# Side-chain edits in a minibinder against the Yersinia attachment invasion locus protein

This site on the attachment invasion locus protein (Ail) of the Yersinia pseudotuberculosis complex poses a problem of mixed chemistry. Aromatic and aliphatic side chains, mostly on β-strands, lie among acidic and polar groups. A binder must cover the nonpolar surface while accommodating neighbors that are costly to strip of water.

Target sequence: MKKILLSYSLISCLSIVSSNIYAADENSISVGYAQSHAKADGASLGDDPQGFNLKYRYEFNDHWGIINSFAYTHKGYDFYYGNSKIGSGNIDFYSLSTGPIFRINEYVSLYGLIGAFHGESKLSLLEFDQSESFSKTAMLAGLGGQFNPYPNVVIDVSYEYSKLDDVKVGTWMLGAGYRF

Starting binder, a helical chain of 66 residues: MKEEILEAILEALKLAKKNGDASAFVQAAMLLKAFSQVEDDDSPEAKEILKQLKDLIKKLKEEEDD

Predicted starting complex, target first:
């Protein structure tokens, strides 16, 4: 009896997924450019990490849906004193978020995001042949919009904000995609 | 003064990591960046960097004791 009920549940889930694959305009995928900017104590850290953003949207009905977002930004740098390299470093930022998206009309949708932001930093000093690394995770909040200039075309823009102790990190994202 | 500054940066990074203080880790990295832009390690700019590093290290040691 339990095995039969599990089989029906699996078949129903597969049917729903298959139906969604063949149903018009419920799914959107987008890829884009991401750039992070970090500030500590009100001072900009410069050298903004850059990378990419991936988003997936599912529309439940004519108005509401869910949107999921992943972003990765990276910056590598070297430090010189005169012509001599004295150190190097890497910054990596990861974000994973989700939220409700609301379709205002056939062209415009707005969404909010909440999720997790993870920062990693490594700094190497060549003089001492030593390196130190640091990582921290915090909550993020974000906002964004999608524009459909045509029914199957997606333009996505968003901004995410997180705070790692007193380090404030903002990430803006601009992408394009396909609604199917 | 180069070695003294670089030693102070390394100590600050280690203490910031030990304390889990992201702001201090970033501040030490910013001071390394500032030092890389200095032409002379005996300049007023280099002396200011060393002073800020010493103040940061003092702050981090006080955090550890609390």
């Amino acid at each position: 009896m339990k095995k039969i009920l599990l089989s029906y549940s699996l078949i129903s889930c597969l049917s729903i997924v298959s139906s969604n694959i063949y149903a018009a305009d419920e799914n959107s995928i987008s890829v884009g450019y991401a750039q992070s900017h970090a500030k500590a104590d009100g001072a900009s850290l410069g050298d903004d990490p850059q990378g990419f953003n991936l988003k997936y949207r599912y529309e439940f009905n004519d108005h509401w849906g869910i949107i999921n977002s992943f972003a990765y930004t990276h910056k590598g740098y070297d430090f010189y004193y005169g012509n001599s390299k004295i150190g190097s470093g890497n910054i990596d930022f990861y974000s994973l978020s989700t939220g409700p998206i609301f379709r205002i009309n056939e062209y415009v949708s707005l969404y909010g995001l909440i999720g997790a932001f993870h920062g990693e930093s490594k700094l190497s000093l060549l003089e001492f042949d030593q390196s130190e690394s640091f990582s921290k995770t915090a909550m993020l909040a974000g906002l964004g919009g999608q524009f459909n200039p045509y029914p199957n075309v997606v333009i996505d823009v968003s901004y995410e904000y997180s705070k790692l102790d007193d380090v404030k990190v903002g990430t803006w994202m601009l992408g394009a995609g396909y609604r199917f | 003064m180069k070695e003294e500054i670089l030693e102070a940066i390394l100590e600050a990074l280690k203490l910031a990591k030990k304390n889990g203080d992201a702001s201090a880790f970033v501040q030490a990295a910013m001071l390394l960046k500032a030092f890389s832009q200095v032409e002379d390690d005996d300049s007023p700019e280099a002396k200011e960097i060393l002073k800020q590093l010493k103040d940061l290290i003092k702050k981090l040691k006080e955090e550890e004791d609390d």

All structures and effects described here are predicted, and none comes from a binding measurement. Each design is made from, and compared with, the baseline, meaning the best design up to that point.

## The binder's loops

Design 1 makes the edit V38T in a binder loop, where Val38 only grazes target Tyr81. Predicted binding is essentially unchanged, and the baseline stays. Threonine keeps the branched shape and the same marginal contact, so its hydroxyl probably has little to gain or disturb.

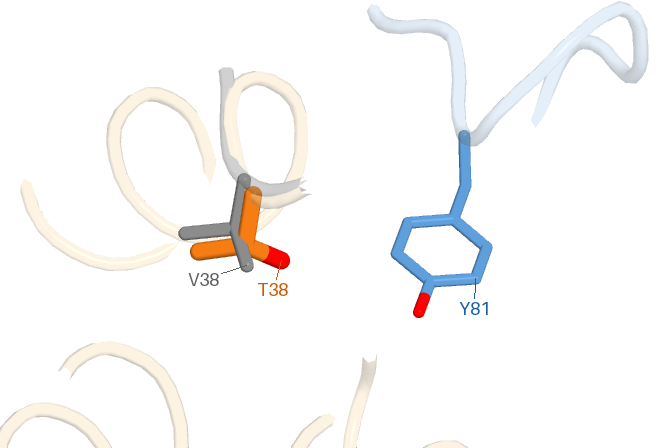
V38T beside target Tyr81, with the old side chain in gray, the new one in orange and target residues in blue. The close-ups each come from a single predicted structure, whose polar contacts are dashed; only those that persist from model to model count as bonds in the text.

Design 2 introduces G20F in the loop between the first two helices, where Gly20 makes a backbone hydrogen bond to target Lys136. The edit is predicted to strengthen binding, and this design becomes the baseline. Phe20 keeps that bond and packs against target Phe134 and Lys136. The ring likely covers nonpolar surface that glycine leaves open.

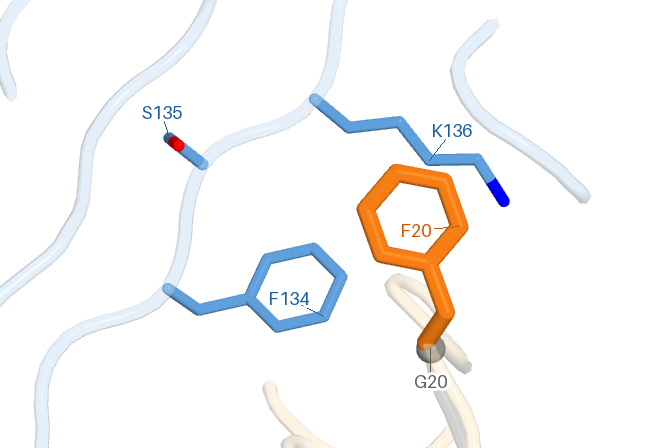
G20F with target Phe134, Ser135 and Lys136.

## The helices and the surface around target Phe128

Design 3 combines L10V+V26L+F35Q. Binder Leu10 rests on target Leu125, Phe128 and Gln130, Val26 on target Leu45 and Val167, and Phe35 on target Tyr81 and Ile86. The combination is predicted to weaken binding greatly and is discarded. No reliable pose emerges, so new contacts cannot be assigned. Disturbing several hydrophobic patches at once is a plausible cause, but no single edit can be blamed.

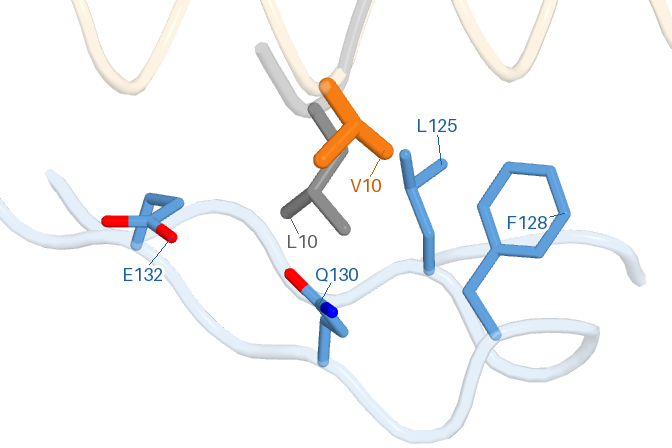
L10V with target Leu125, Phe128, Gln130 and Glu132.

Design 4 carries L10S+F20A+V38F, replacing the same leucine, the binder ring on target Phe134 and Lys136, and the valine near target Tyr81. Binding is predicted to weaken, so the baseline stands. Ser10 touches target Phe128 and hydrogen-bonds to Gln130 but leaves Leu125, while Ala20 and Phe38 hardly reach the target. Binder Leu6 also loses target Glu127, and binder Lys14 loses target Gln130 and Glu132. The new hydrogen bonding apparently cannot repay these combined losses.

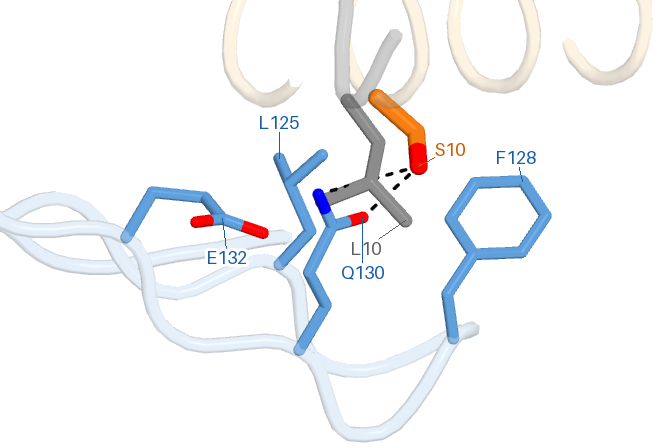
L10S with target Leu125, Phe128, Gln130 and Glu132.

In design 5, E3F removes a first-helix glutamate that lies near the like charge of target Glu127. The prediction shows no appreciable change in binding, and the edit is not kept. Phe3 packs on target Glu127 and Phe128, while binder Ala29 loses contact with target Leu123. The changes may cancel, or the original repulsion may cost little at the end of a helix.

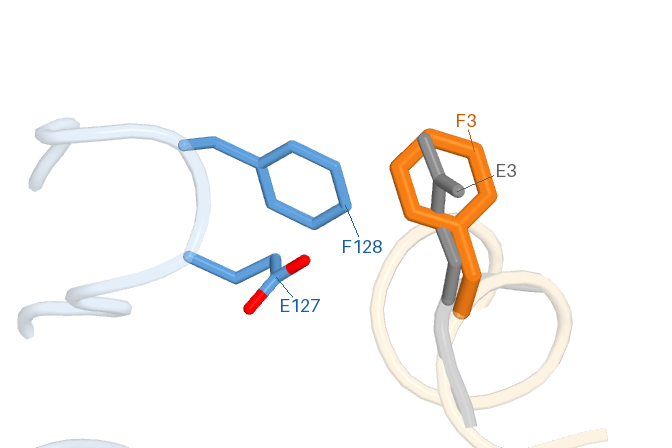
E3F with target Glu127 and Phe128.

Design 6 joins E7R+K17Y+D21I. Binder Glu7 packs on target Phe128, and loop residue Asp21 sits near the like-charged target Asp165. Binder Lys17 forms a salt bridge with target Glu132, and both touches Ser133 and hydrogen-bonds to its backbone. A large weakening of binding is predicted, and the edits are dropped. The complex cannot be modelled with confidence. Removing the salt bridge or putting a hydrophobic residue beside a carboxylate could contribute, but these effects are not separated.

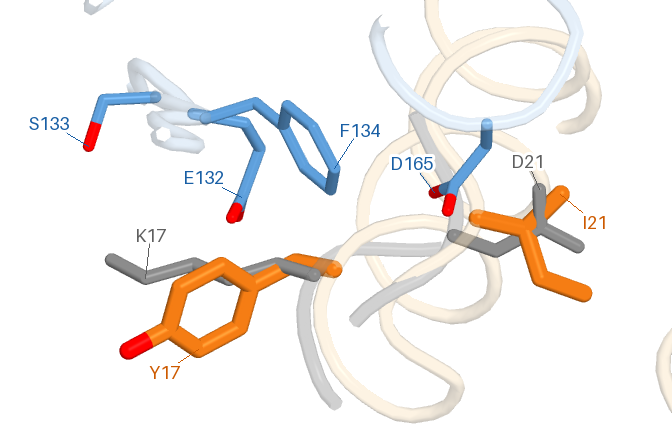
K17Y and D21I with target Glu132, Ser133, Phe134 and Asp165.

Design 7 applies E3R+F20G+V26A to the binder glutamate near target Glu127, the ring on target Phe134 and Lys136, and the valine on target Leu45 and Val167. Predicted binding stays about level, leaving the baseline in place. Arg3 forms a salt bridge with target Glu127 and packs on Phe128. Gly20 retains only its backbone bond, and Ala26 touches only target Leu45. Given design 2, the other edits may be offsetting the loss of the ring.

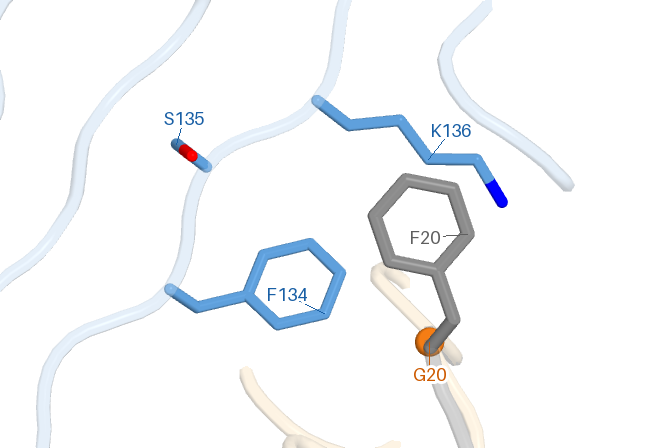
F20G with target Phe134, Ser135 and Lys136.

Design 8 reverses a first-helix charge with E7K, where Glu7 lies against target Phe128. This has little predicted effect on binding and is not retained. Lys7 makes the same contact, which suggests that it depends on the side chain's methylene groups more than on its charge.

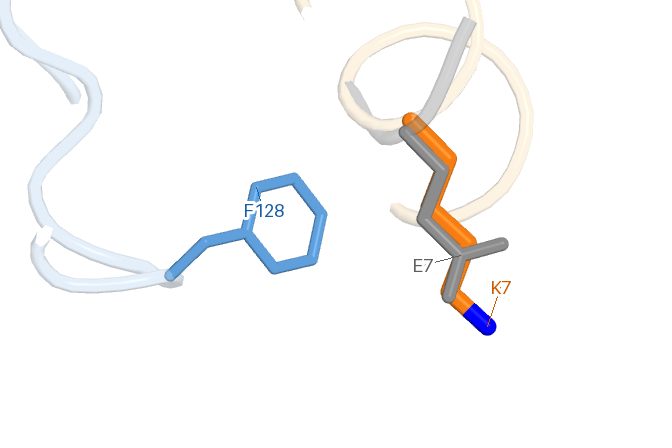
E7K beside target Phe128.

## The strands around target Phe134 and their margins

Design 9 makes the edit F25Y in the second helix, where Phe25 packs on target Ser121, Glu132, Ser133 and Phe134. Binding is predicted to remain much the same, as does the baseline's standing. Tyr25 hydrogen-bonds to the backbone of target Ser121, Leu123 and Glu132 and packs on Ser121, Leu123, Ser133 and Phe134. However, binder Lys17 loses its salt bridge to target Glu132, and binder Ala29 leaves target Leu123. The hydroxyl seems to trade some interactions for others.

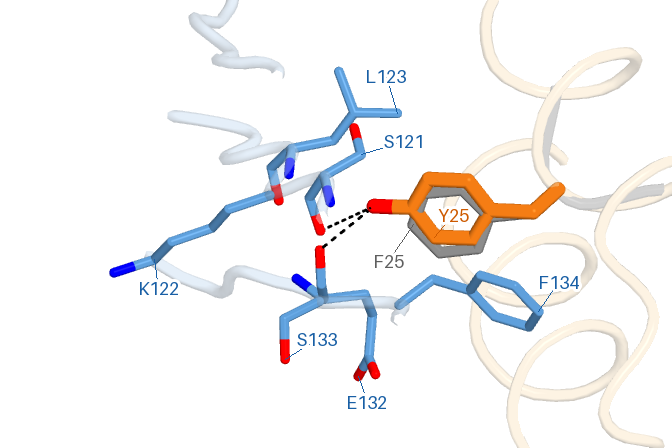
F25Y with target Ser121, Lys122, Leu123, Glu132, Ser133 and Phe134.

Design 10 combines E11Q+F20G+S23T. Binder Glu11 has no persistent target contact, Phe20 covers target Phe134 and Lys136, and Ser23 hydrogen-bonds to the backbone of target Asp166. No clear shift in binding is predicted, and the set is not adopted. Gln11 remains out of contact, Gly20 keeps only its backbone bond, and Thr23 adds packing on Asp166 while preserving the hydrogen bond. That packing might compensate for the missing ring, though it is not tested alone.

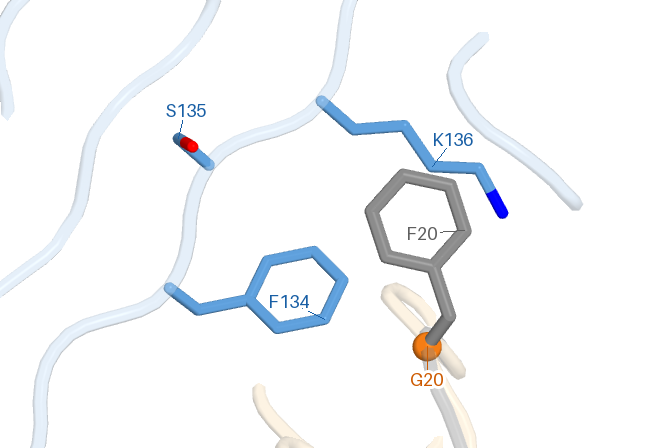
F20G with target Phe134, Ser135 and Lys136.

Design 11 introduces F25W, again replacing the binder ring that lies across target Ser121, Glu132, Ser133 and Phe134. The edit is predicted to strengthen binding and joins Phe20 in the baseline. Trp25 keeps those contacts, reaches target Leu123 and hydrogen-bonds to Ser121, although binder Ala29 loses Leu123. The indole probably suits this partly polar surface by offering both a broad face and an NH donor. Unlike tyrosine, it leaves the salt bridge of binder Lys17 intact.

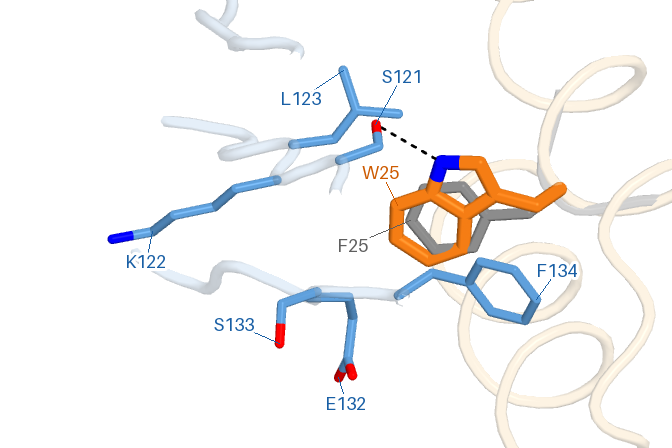
F25W with target Ser121, Lys122, Leu123, Glu132, Ser133 and Phe134.

Design 12 carries L6F+K14I+S23Q. Binder Leu6 packs on target Glu127 and Phe128, Lys14 hydrogen-bonds to target Gln130 and touches Glu132, and Ser23 bonds to the backbone of target Asp166. Together the edits are predicted to weaken binding sharply, and none is kept. Phe6 extends to target Ile86, which binder Phe35 now loses. Ile14 only packs on target Glu132, and Gln23 touches target Asp166 but hydrogen-bonds to target Asp41 instead. Crowding near Ile86 and the loss of the original hydrogen bonds may both contribute.

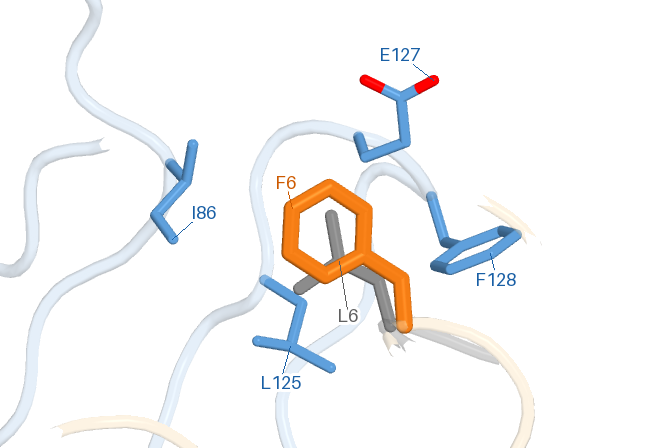
L6F with target Ile86, Leu125, Glu127 and Phe128.

## The second helix and its flanks

Design 13 places L32K in the second helix, where Leu32 sits against target Phe79 and Leu125. This single edit is predicted to weaken binding severely and is rejected. Lys32 still touches both residues and hydrogen-bonds to the backbone of target Ser124. That bond probably falls well short of paying for a charge held in nonpolar surroundings.

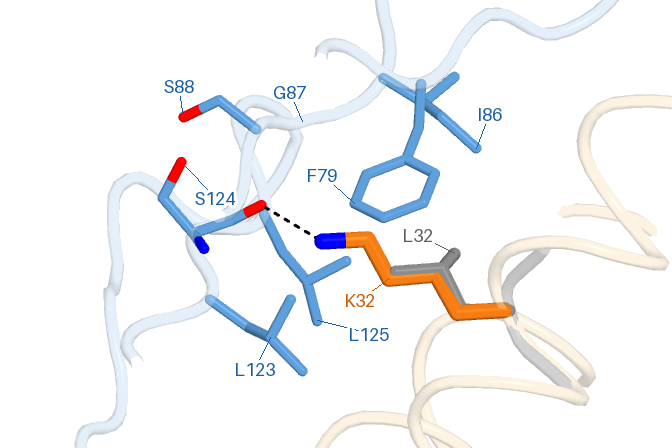
L32K with target Phe79, Ile86, Gly87, Ser88, Leu123, Ser124 and Leu125.

Design 14 makes the edit K33R at the next position, where binder Lys33 forms a salt bridge with target Asp47. Predicted binding barely moves, and lysine stays. Arg33 gives up the salt bridge, hydrogen-bonds to the backbone of target Leu45 and packs on Phe79, apparently an even exchange.

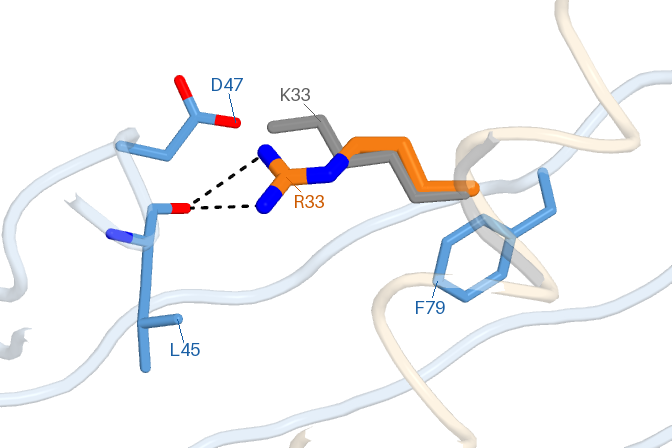
K33R with target Leu45, Asp47 and Phe79.

In design 15, D21N neutralizes the binder loop aspartate near target Asp165. The edit is predicted to leave binding about as it was and is not carried forward. Asn21 only brushes target Phe134 and Asp165, so the repulsion it removes is probably weak.

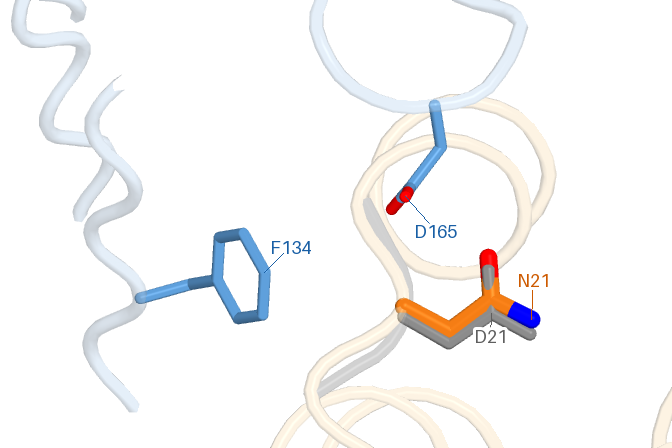
D21N with target Phe134 and Asp165.

Design 16 combines S23T+V26A+E63Q. Binder Ser23 bonds to the backbone of target Asp166, Val26 packs on target Leu45 and Val167, and Glu63 in the third helix has no lasting target contact. The set is predicted to strengthen binding, and all three edits enter the baseline. Thr23 keeps the hydrogen bond and adds packing on Asp166, Ala26 retains only Leu45, and Gln63 stays out of contact. Binder Gln27 gains a hydrogen bond to target Asp41. The helix may settle more favorably against the target's loops, which would fit designs 7 and 10, but no edit's share is isolated.

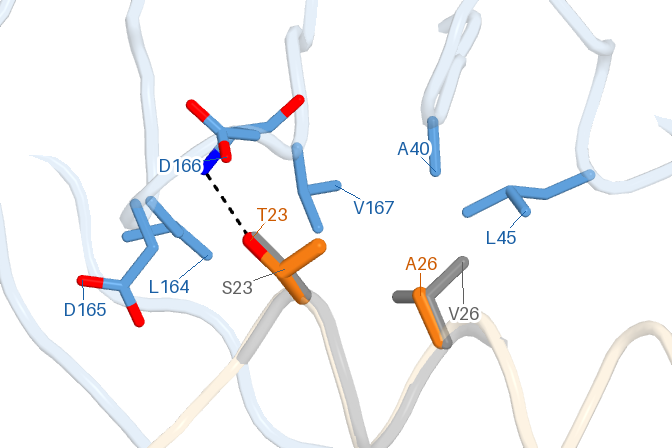
S23T and V26A with target Ala40, Leu45, Leu164, Asp165, Asp166 and Val167.

Design 17 applies K33R to this baseline, in which binder Lys33 packs on target Phe79 without a salt bridge. Little change in binding is predicted, and lysine is retained. Arg33 also packs on Phe79, suggesting that either long side chain can cover the ring.

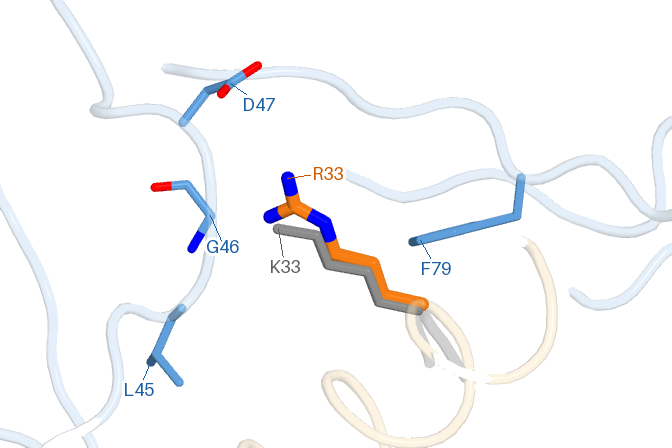
K33R with target Leu45, Gly46, Asp47 and Phe79.

Design 18 repeats V38T, with binder Val38 still at the fringe of target Tyr81. Predicted binding is again comparable, and the baseline holds. Thr38 makes the same glancing contact, as expected of a peripheral position.

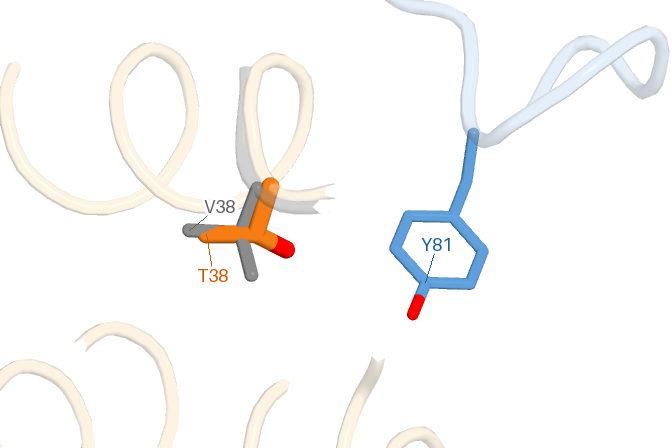
V38T beside target Tyr81.

## The interface as a whole

The best design is design 16, which carries G20F+S23T+F25W+V26A+E63Q. Its interface is modelled with confidence, and it is predicted to bind much more strongly than the starting binder.

Its sequence: MKEEILEAILEALKLAKKNFDATAWAQAAMLLKAFSQVEDDDSPEAKEILKQLKDLIKKLKEQEDD

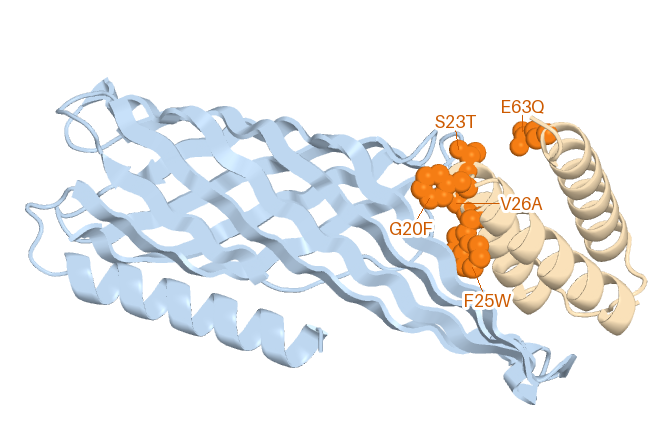
The whole complex, with the target in pale blue, the binder in pale orange and side chains that differ from the start as orange spheres.

The predictions favor aromatic coverage around target Phe134, with phenylalanine at binder position 20 and tryptophan at 25, where the indole also reaches target Leu123 and bonds to Ser121. They favor leucine at binder position 32, against target Phe79 and Leu125. Binder Leu6 and Leu10 on target Phe128, and binder Phe35 on target Tyr81 and Ile86, complete the hydrophobic contact and appear worth keeping, although they are edited only in combinations.

Combined edits likewise support binder Lys14 beside target Gln130, binder Lys17 paired with target Glu132, a small hydroxyl-bearing residue at position 23 for the backbone of target Asp166, and alanine at 26 against target Leu45. Binder positions 3, 7, 21, 33 and 38 tolerate the single edits tried, and relieving like-charge contacts at 3 or 21 alone brings no clear predicted gain. The predictions argue against a charge at position 32, against reshaping several hydrophobic contacts at once, and against giving up established packing for a new hydrogen bond.